# Mutations in a minibinder against a DSBA-like thioredoxin domain-containing protein

Target, a DSBA-like thioredoxin domain-containing protein from Actinomycetota: MIDLVVYGDFNCPFSALASERVDELERRGIATVEWRAVEHDRGIPAAGVEISGDVAQMLTDELAQIRGLLDRGEPDRLQLPIRQVNTRLAITRYAGAPNESRPELRHEIFASHWQRAERIDDAVVLDDLGAGPANNVAAEEWRAAWQAATDPIVPVLVLPDGYVSRGLGALARLAGLLA

Starting design, a helical minibinder of 69 residues: SLKADFEEFKGMSKEELEKRLKALYERAEKLEKESKEKGGGDKELAAQIFEAYDEIFAIRLYLWLKSQQ

Modelled complex:
Amino acid sequence: MIDLVVYGDFNCPFSALASERVDELERRGIATVEWRAVEHDRGIPAAGVEISGDVAQMLTDELAQIRGLLDRGEPDRLQLPIRQVNTRLAITRYAGAPNESRPELRHEIFASHWQRAERIDDAVVLDDLGAGPANNVAAEEWRAAWQAATDPIVPVLVLPDGYVSRGLGALARLAGLLA
Amino acid sequence: SLKADFEEFKGMSKEELEKRLKALYERAEKLEKESKEKGGGDKELAAQIFEAYDEIFAIRLYLWLKSQQ
């Protein structure tokens, strides 16, 4: 059992693929992952950004790139979300959840945004997903650790010895370890 | 693959793996400096840098797992 840390953001589609890979590693008993949600783009306004024009094209291109990164057996589930959202509320409400509920909550927040086109910046949506009370202290601790460890990129995987690696490739390689 | 890397590493001592690890860091640093001096965008250099970091990942993971036995 390998103890890993992964930094990701809910509005990042590469983080969404990483989250699916984390689910698989944990289901297979390969790793225990502490997921640390971080706000990688603080430039997104509280109301979010409409997905149209150049923003829609950028996200469409990123989803096409992700389809090219899928391993055999990985489903193509990600679709354009309803809005490019500010993730600060979702992050703090995820951080406020009990540790044992976090893997399912992480999965549901990503699916809500990337598969069901729901507003994860909406407190009612987060309540329905089972989010905790806002925990700004924990969220800021994760972000500070992330900023100290790496360039401001997501997803990032940290090995138990502290080595920082790009998360998608590392997770794929770990899945192959026991294949 | 990581599995193939681990099979190779089984034939190496901890000291040999640490020596290879040091050499990989030096290689990656040299390649990154060369890439920066060329302004980035050289696909061959990027691939070599990627390969160096992939092997660093594999060695560090292998050594960690051995230390837990």

The site lies mostly near the target's C terminus. It comprises strand residues I2, L159 and Y163, loop residues P160 and D161, and a helix bearing R173 and L177. In the starting design, binder helix 3 covers most of this surface through D54, I56, F57, R60, L61, W64 and L65, while L2 and F6 of binder helix 1 rest on the target helix.

All structures and effects described here are computed, and none has been confirmed by experiment. Each mutant is made from the running best, initially the starting design, and compared with it. Mutations always refer to the binder.

## The surroundings of target Y163

R60->M is computed to be strongly unfavorable. In binder helix 3, R60 lies against target D161 and Y163 and forms a salt bridge with D161. Methionine keeps a long, flexible chain but has no charge, and the mutant has no reliably predicted pose. The ion pair probably helps hold the helix in place.

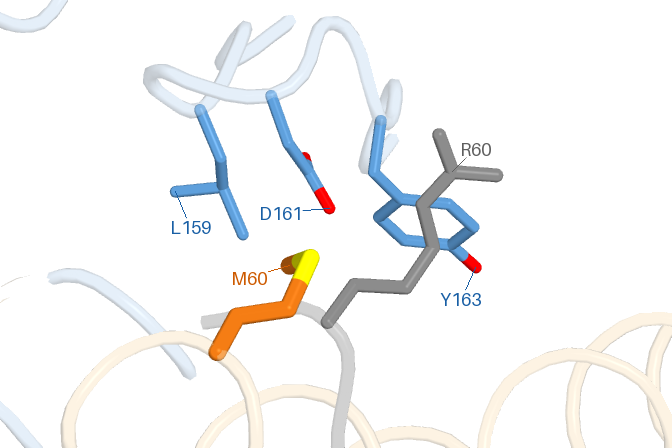
R60->M beside target L159, D161 and Y163, with the old side chain in gray, the new one in orange and target residues in blue. Throughout, dashed lines are the polar contacts of just the one model drawn; the text counts only contacts that most of the models share.

I56->V, one turn earlier, is computed to be favorable and becomes the running best. Both side chains pack against target Y163. Valine is a methyl group smaller and retains the branch at the β carbon, so it may sit more comfortably against the ring, although the unchanged contact does not establish a cause.

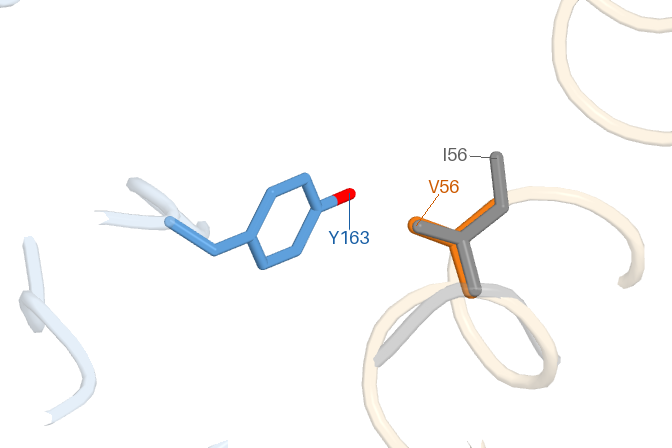
I56->V shown with target Y163.

For Y25->F, in binder helix 2, the computed effect is highly unfavorable. The tyrosine only grazes target Y163, and the phenylalanine makes no consistent contact with the target. Elsewhere, binder F6 loses target L177 and binder F57 loses target S165. Removing the hydroxyl may disturb the seating of the helices indirectly, but the local contacts do not account for so large an effect.

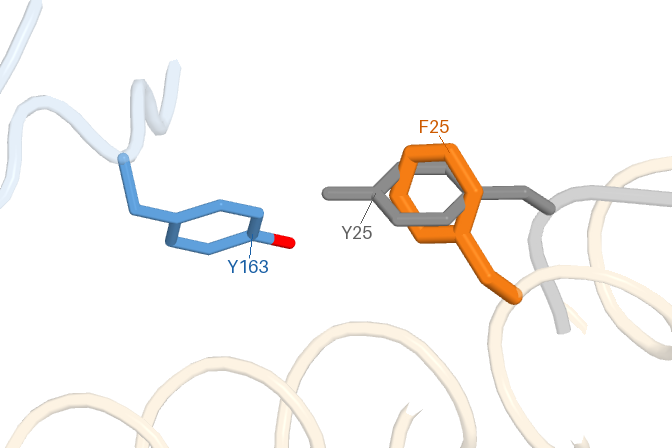
Y25->F shown with target Y163.

## Binder helix 1 and the nonpolar center

L2->K is computed to be very unfavorable. This helix 1 leucine packs against R173, L174 and L177 of the target helix, whereas the lysine mutant cannot be placed with confidence. A positive charge is likely a poor match for a pair of leucines beside an arginine.

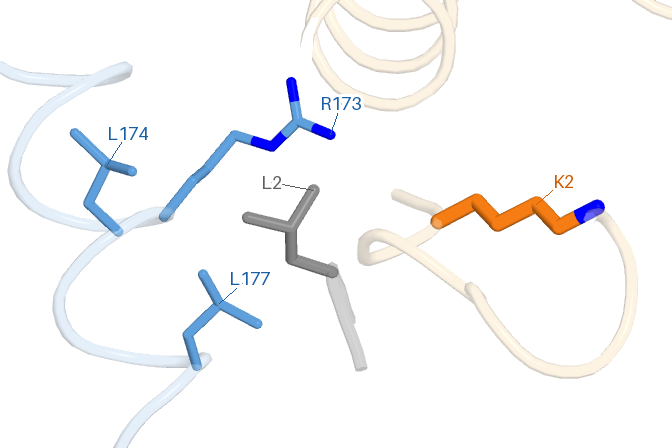
L2->K, laid onto the earlier design's pose, with target R173, L174 and L177.

The helix 3 combination F57->L/A58->K/L61->F is also computed to be strongly unfavorable. Binder F57 spans target L159, Y163, S165, A170, R173 and L174. Binder L61 rests on target I2 and L159, and binder A58 just reaches target R173. The mutant shrinks the central side chain, enlarges its nonpolar neighbor and brings a positive charge near an arginine. No dependable pose remains, and the loss cannot be assigned to any one mutation.

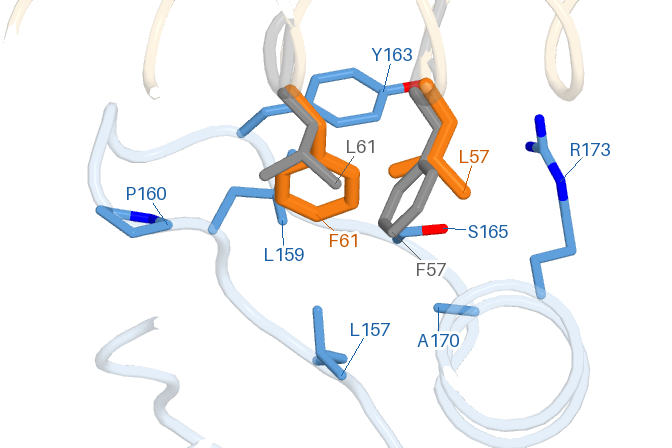
F57->L/L61->F, laid onto the earlier design's pose, with target L157, L159, P160, Y163, S165, A170 and R173.

K3->A, in helix 1, is computed to be unfavorable. Lysine and alanine both make only marginal contact with target L177, but in the mutant binder F57 no longer packs on target R173. The effect therefore appears indirect, perhaps a small change in how the binder sits.

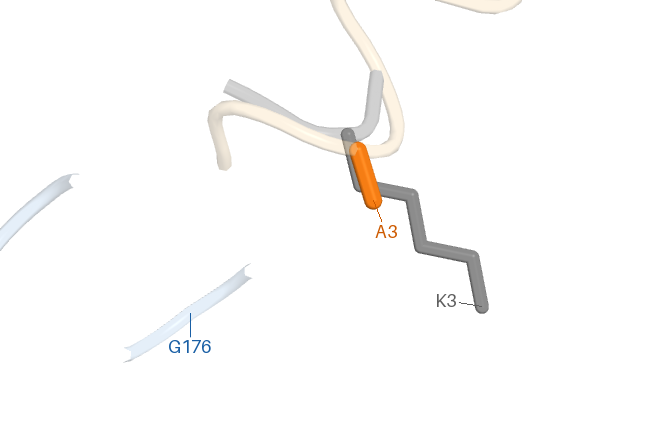
K3->A shown with target G176.

## Binder helix 3 between target D161 and R173

The computed effect of R60->L is severely unfavorable. Leucine suits a helix and could in principle cover target Y163, but it cannot replace the salt bridge to target D161. As with methionine, the predicted pose becomes unreliable, suggesting that nonpolar bulk is insufficient here.

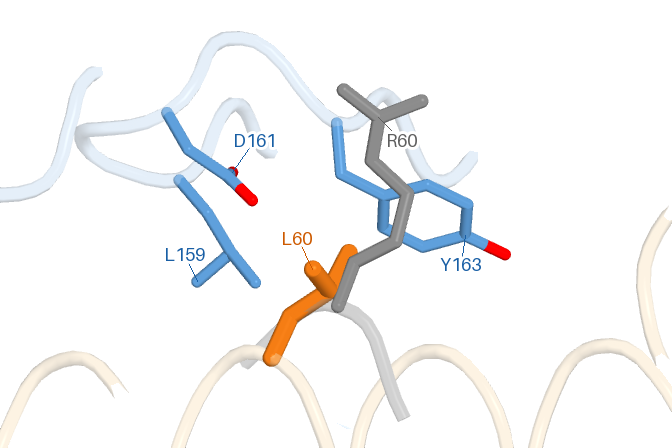
R60->L shown with target L159, D161 and Y163.

V56->L is computed to be highly unfavorable. Valine packs against target Y163, while leucine hardly reaches it. Isoleucine, which has the same mass as leucine, makes this contact in the starting design. Shape thus seems to matter more than size, with a branch close to the backbone presenting the better surface to the ring.

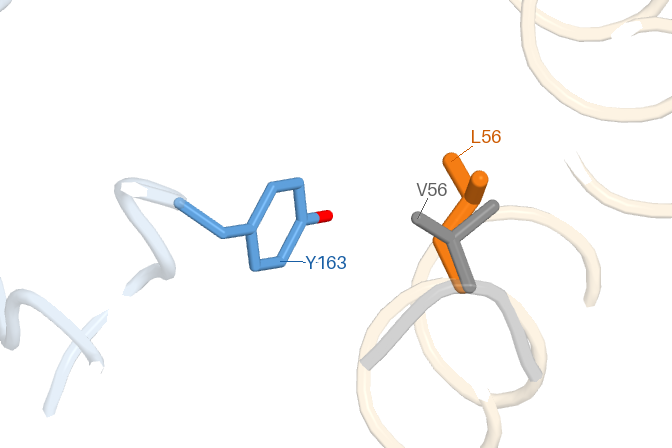
V56->L shown with target Y163.

D54->N is computed to be about neutral, and the running best is unchanged. The aspartate engages target R173 through packing, a salt bridge and a backbone hydrogen bond. Asparagine gives up the charge but still hydrogen bonds to R173. Binder F50 gains contact with target L168, G169 and A172, while binder L2 loses target R173 and L174 and binder F6 loses target L177. These changes may offset one another, and the negative charge appears dispensable.

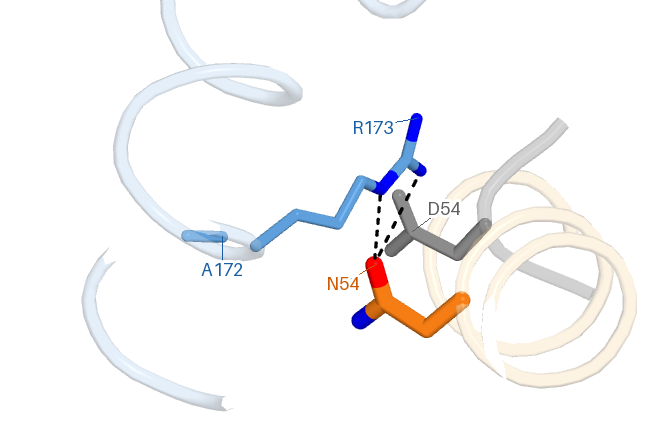
D54->N shown with target A172 and R173.

Y53->R likewise makes little computed difference and is not kept. The tyrosine brushes target Y163 and R173, and the arginine brushes only Y163. Neither is closely engaged, which may explain why an aromatic ring can be exchanged for a charged group.

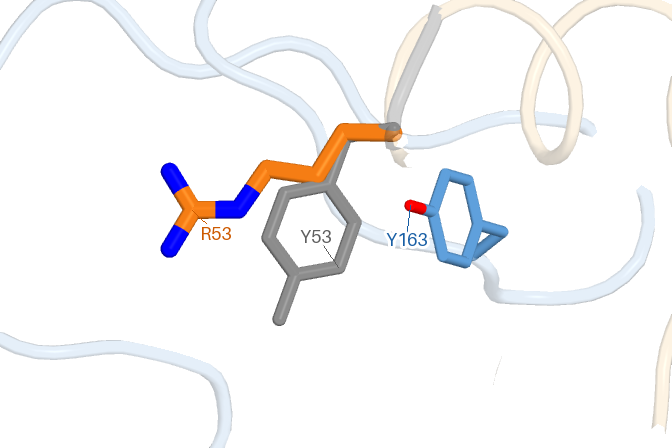
Y53->R shown with target Y163.

R60->F is computed to be strongly unfavorable. An aromatic ring might stack on target Y163, but it offers no partner for the carboxylate of target D161, and again no trustworthy pose emerges. The shared result for methionine, leucine and phenylalanine points to arginine's charged, hydrogen-bonding tip as the missing feature.

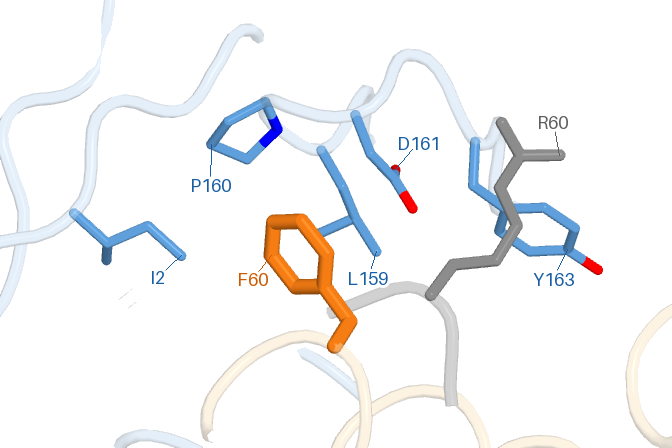
R60->F shown with target I2, L159, P160, D161 and Y163.

For A58->Q, the computed outcome is very unfavorable. Alanine lightly touches target R173, while the longer glutamine finds no stable target contact. Binder F50 gains target G169 and A172, and binder Y53 gains a backbone hydrogen bond to target R173. Meanwhile, binder L2 loses target R173 and L174, and binder F6 loses target L177. The larger side chain may crowd helix 1, but a similar exchange of contacts is neutral in D54->N, so the size of the penalty is unexplained.

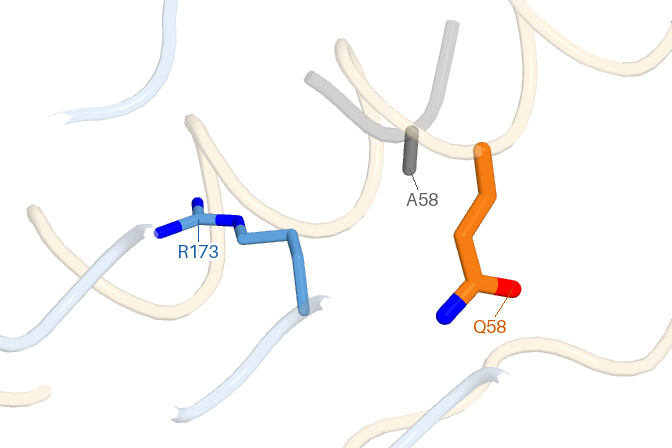
A58->Q shown with target R173.

Y53->Q is computed to be favorable and joins V56 in the running best. In place of the tyrosine's glancing contacts with target Y163 and R173, glutamine forms a hydrogen bond to target R166. Its neutral amide can accept a bond from an arginine, which the side chain introduced by Y53->R cannot. This plausibly accounts for the different outcomes.

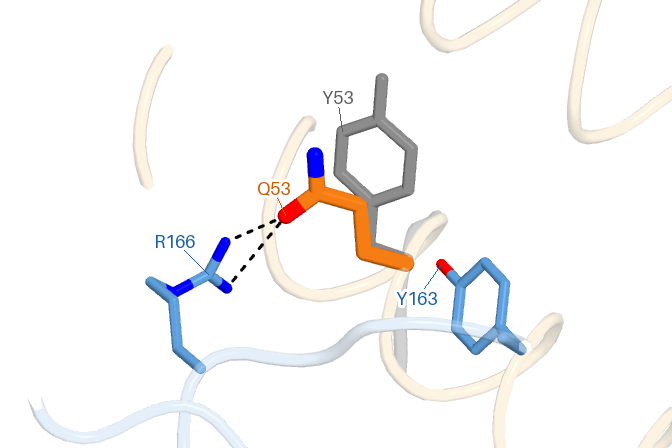
Y53->Q shown with target Y163 and R166.

## The edge at target I2

L61->M is computed to be highly unfavorable. Methionine retains the leucine's contacts with target I2 and L159 and adds target L174. Binder K3 also gains target L177, and binder W64 and L65 settle against target I2. However, binder Q53 loses its hydrogen bond to target R166, and binder F57 loses target L157 and Y163. The longer side chain may tilt helix 3, gaining contacts at the edge at the expense of more valuable ones in the center.

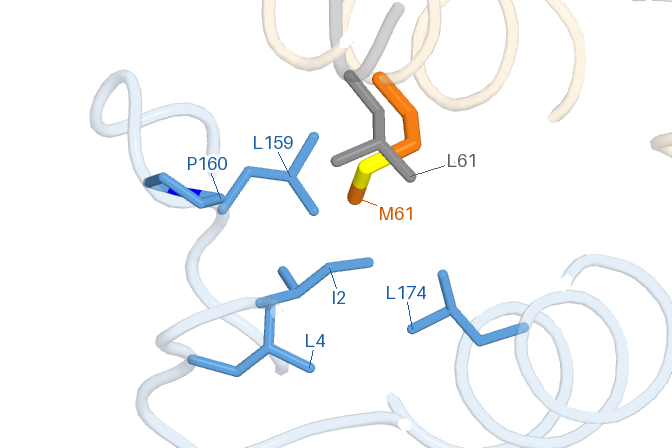
L61->M shown with target I2, L4, L159, P160 and L174.

One turn further along, L65->M is computed to be essentially neutral and is not carried forward. Both residues only skim target I2, although binder W64 gains packing against it. This peripheral position seems to accept either nonpolar shape.

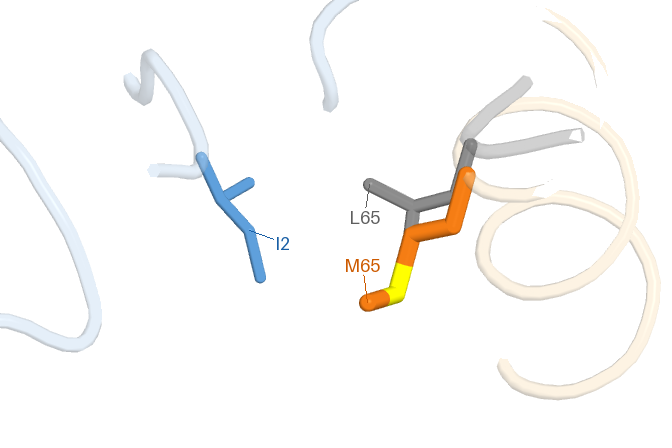
L65->M shown with target I2.

## Across binder helices 2 and 3

Y25->E/D54->S/V56->I is computed to be favorable and becomes the running best, with Q53 retained. Binder position 25 has no persistent target contact before or after. Binder D54, which in the preceding running best only packs on target R173, gives way to a serine that hydrogen bonds to it. The restored binder I56 packs on target Y163, as valine does.

The pose also shifts. Binder F50 gains target A172 and R173, and binder F57 gains target L177, while binder L2 loses target R173 and L174 and binder F6 loses target L177. Helix 3 thus takes over part of the surface from helix 1. No individual mutation can be credited, and the result does not show that isoleucine is preferable to valine.

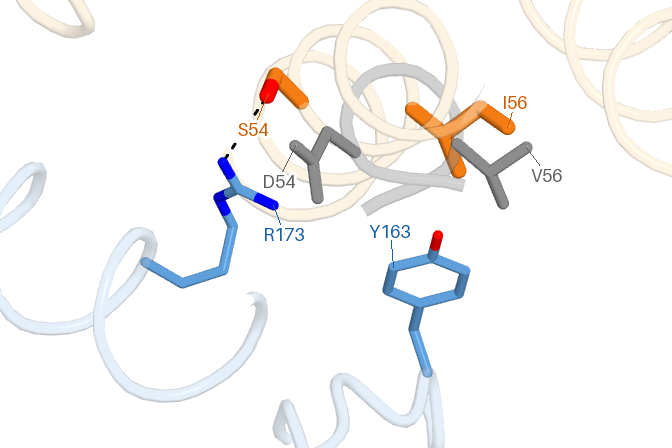
D54->S/V56->I shown with target Y163 and R173.

S54->T/R60->A/L61->Q is computed to be strongly unfavorable. It adds a methyl group at the hydrogen bond to target R173, removes the salt bridge to target D161, and puts a polar amide where leucine covers target I2 and L159. The resulting pose is uncertain. Loss of R60 could suffice, given the single mutants there, but the contributions are not separated.

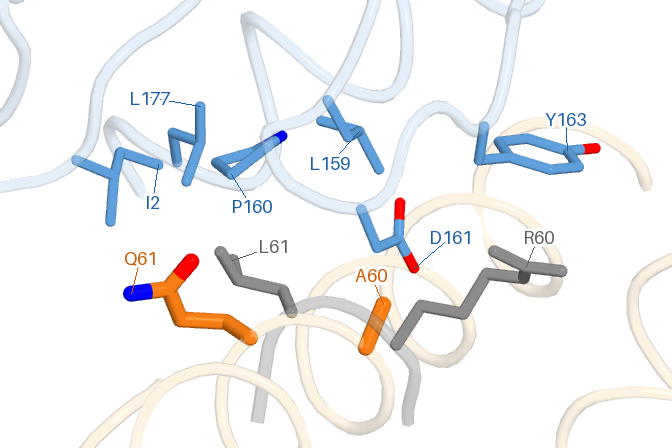
R60->A/L61->Q shown with target I2, L159, P160, D161, Y163 and L177.

## The overall best design

The best design carries Y25->E/Y53->Q/D54->S relative to the start, with position 56 returned to isoleucine. It is computed to be far more favorable than the starting design, and its interface is predicted with confidence.

Its sequence: SLKADFEEFKGMSKEELEKRLKALEERAEKLEKESKEKGGGDKELAAQIFEAQSEIFAIRLYLWLKSQQ

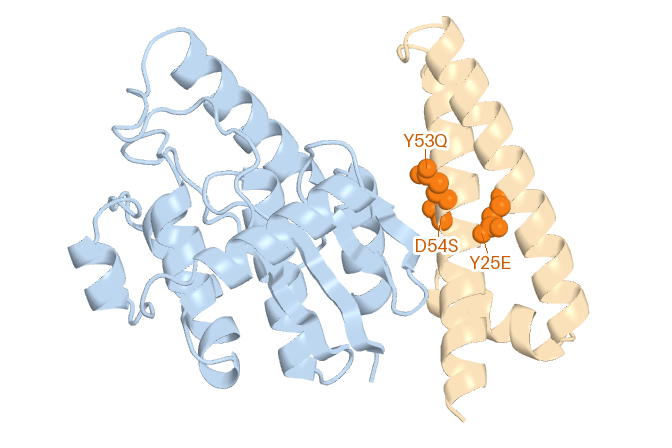
The whole final complex, with the target in pale blue, the binder in pale orange and side chains that differ from the start as orange spheres.

## What the target wants from a binder

The predictions favor a helix that lays nonpolar side chains across the target's strands and C-terminal helix, with polar partners on either side. At the center, binder F57 covers target L157, L159, Y163, R173 and L177, although its aromatic ring is never tested alone. Binder L61 fits target I2 and L159, and a β-branched valine or isoleucine at binder position 56 suits target Y163. At the margins, binder W64 covers target I2 and P160, binder F50 covers target A172 and R173, and binder L2 meets target L177.

The clearest polar preference is for arginine at binder position 60, paired with target D161. Target R173 accepts a neutral hydrogen-bonding partner, such as serine or asparagine, at binder position 54. Glutamine is favored at binder position 53, although its bond to target R166 is not among the final design's contacts.

The predictions weigh against nonpolar replacements for binder R60, lysine at 2, leucine at 56 and methionine at 61. They also disfavor alanine at 3, phenylalanine at 25 and glutamine at 58, so a residue with little target contact cannot be assumed free to change.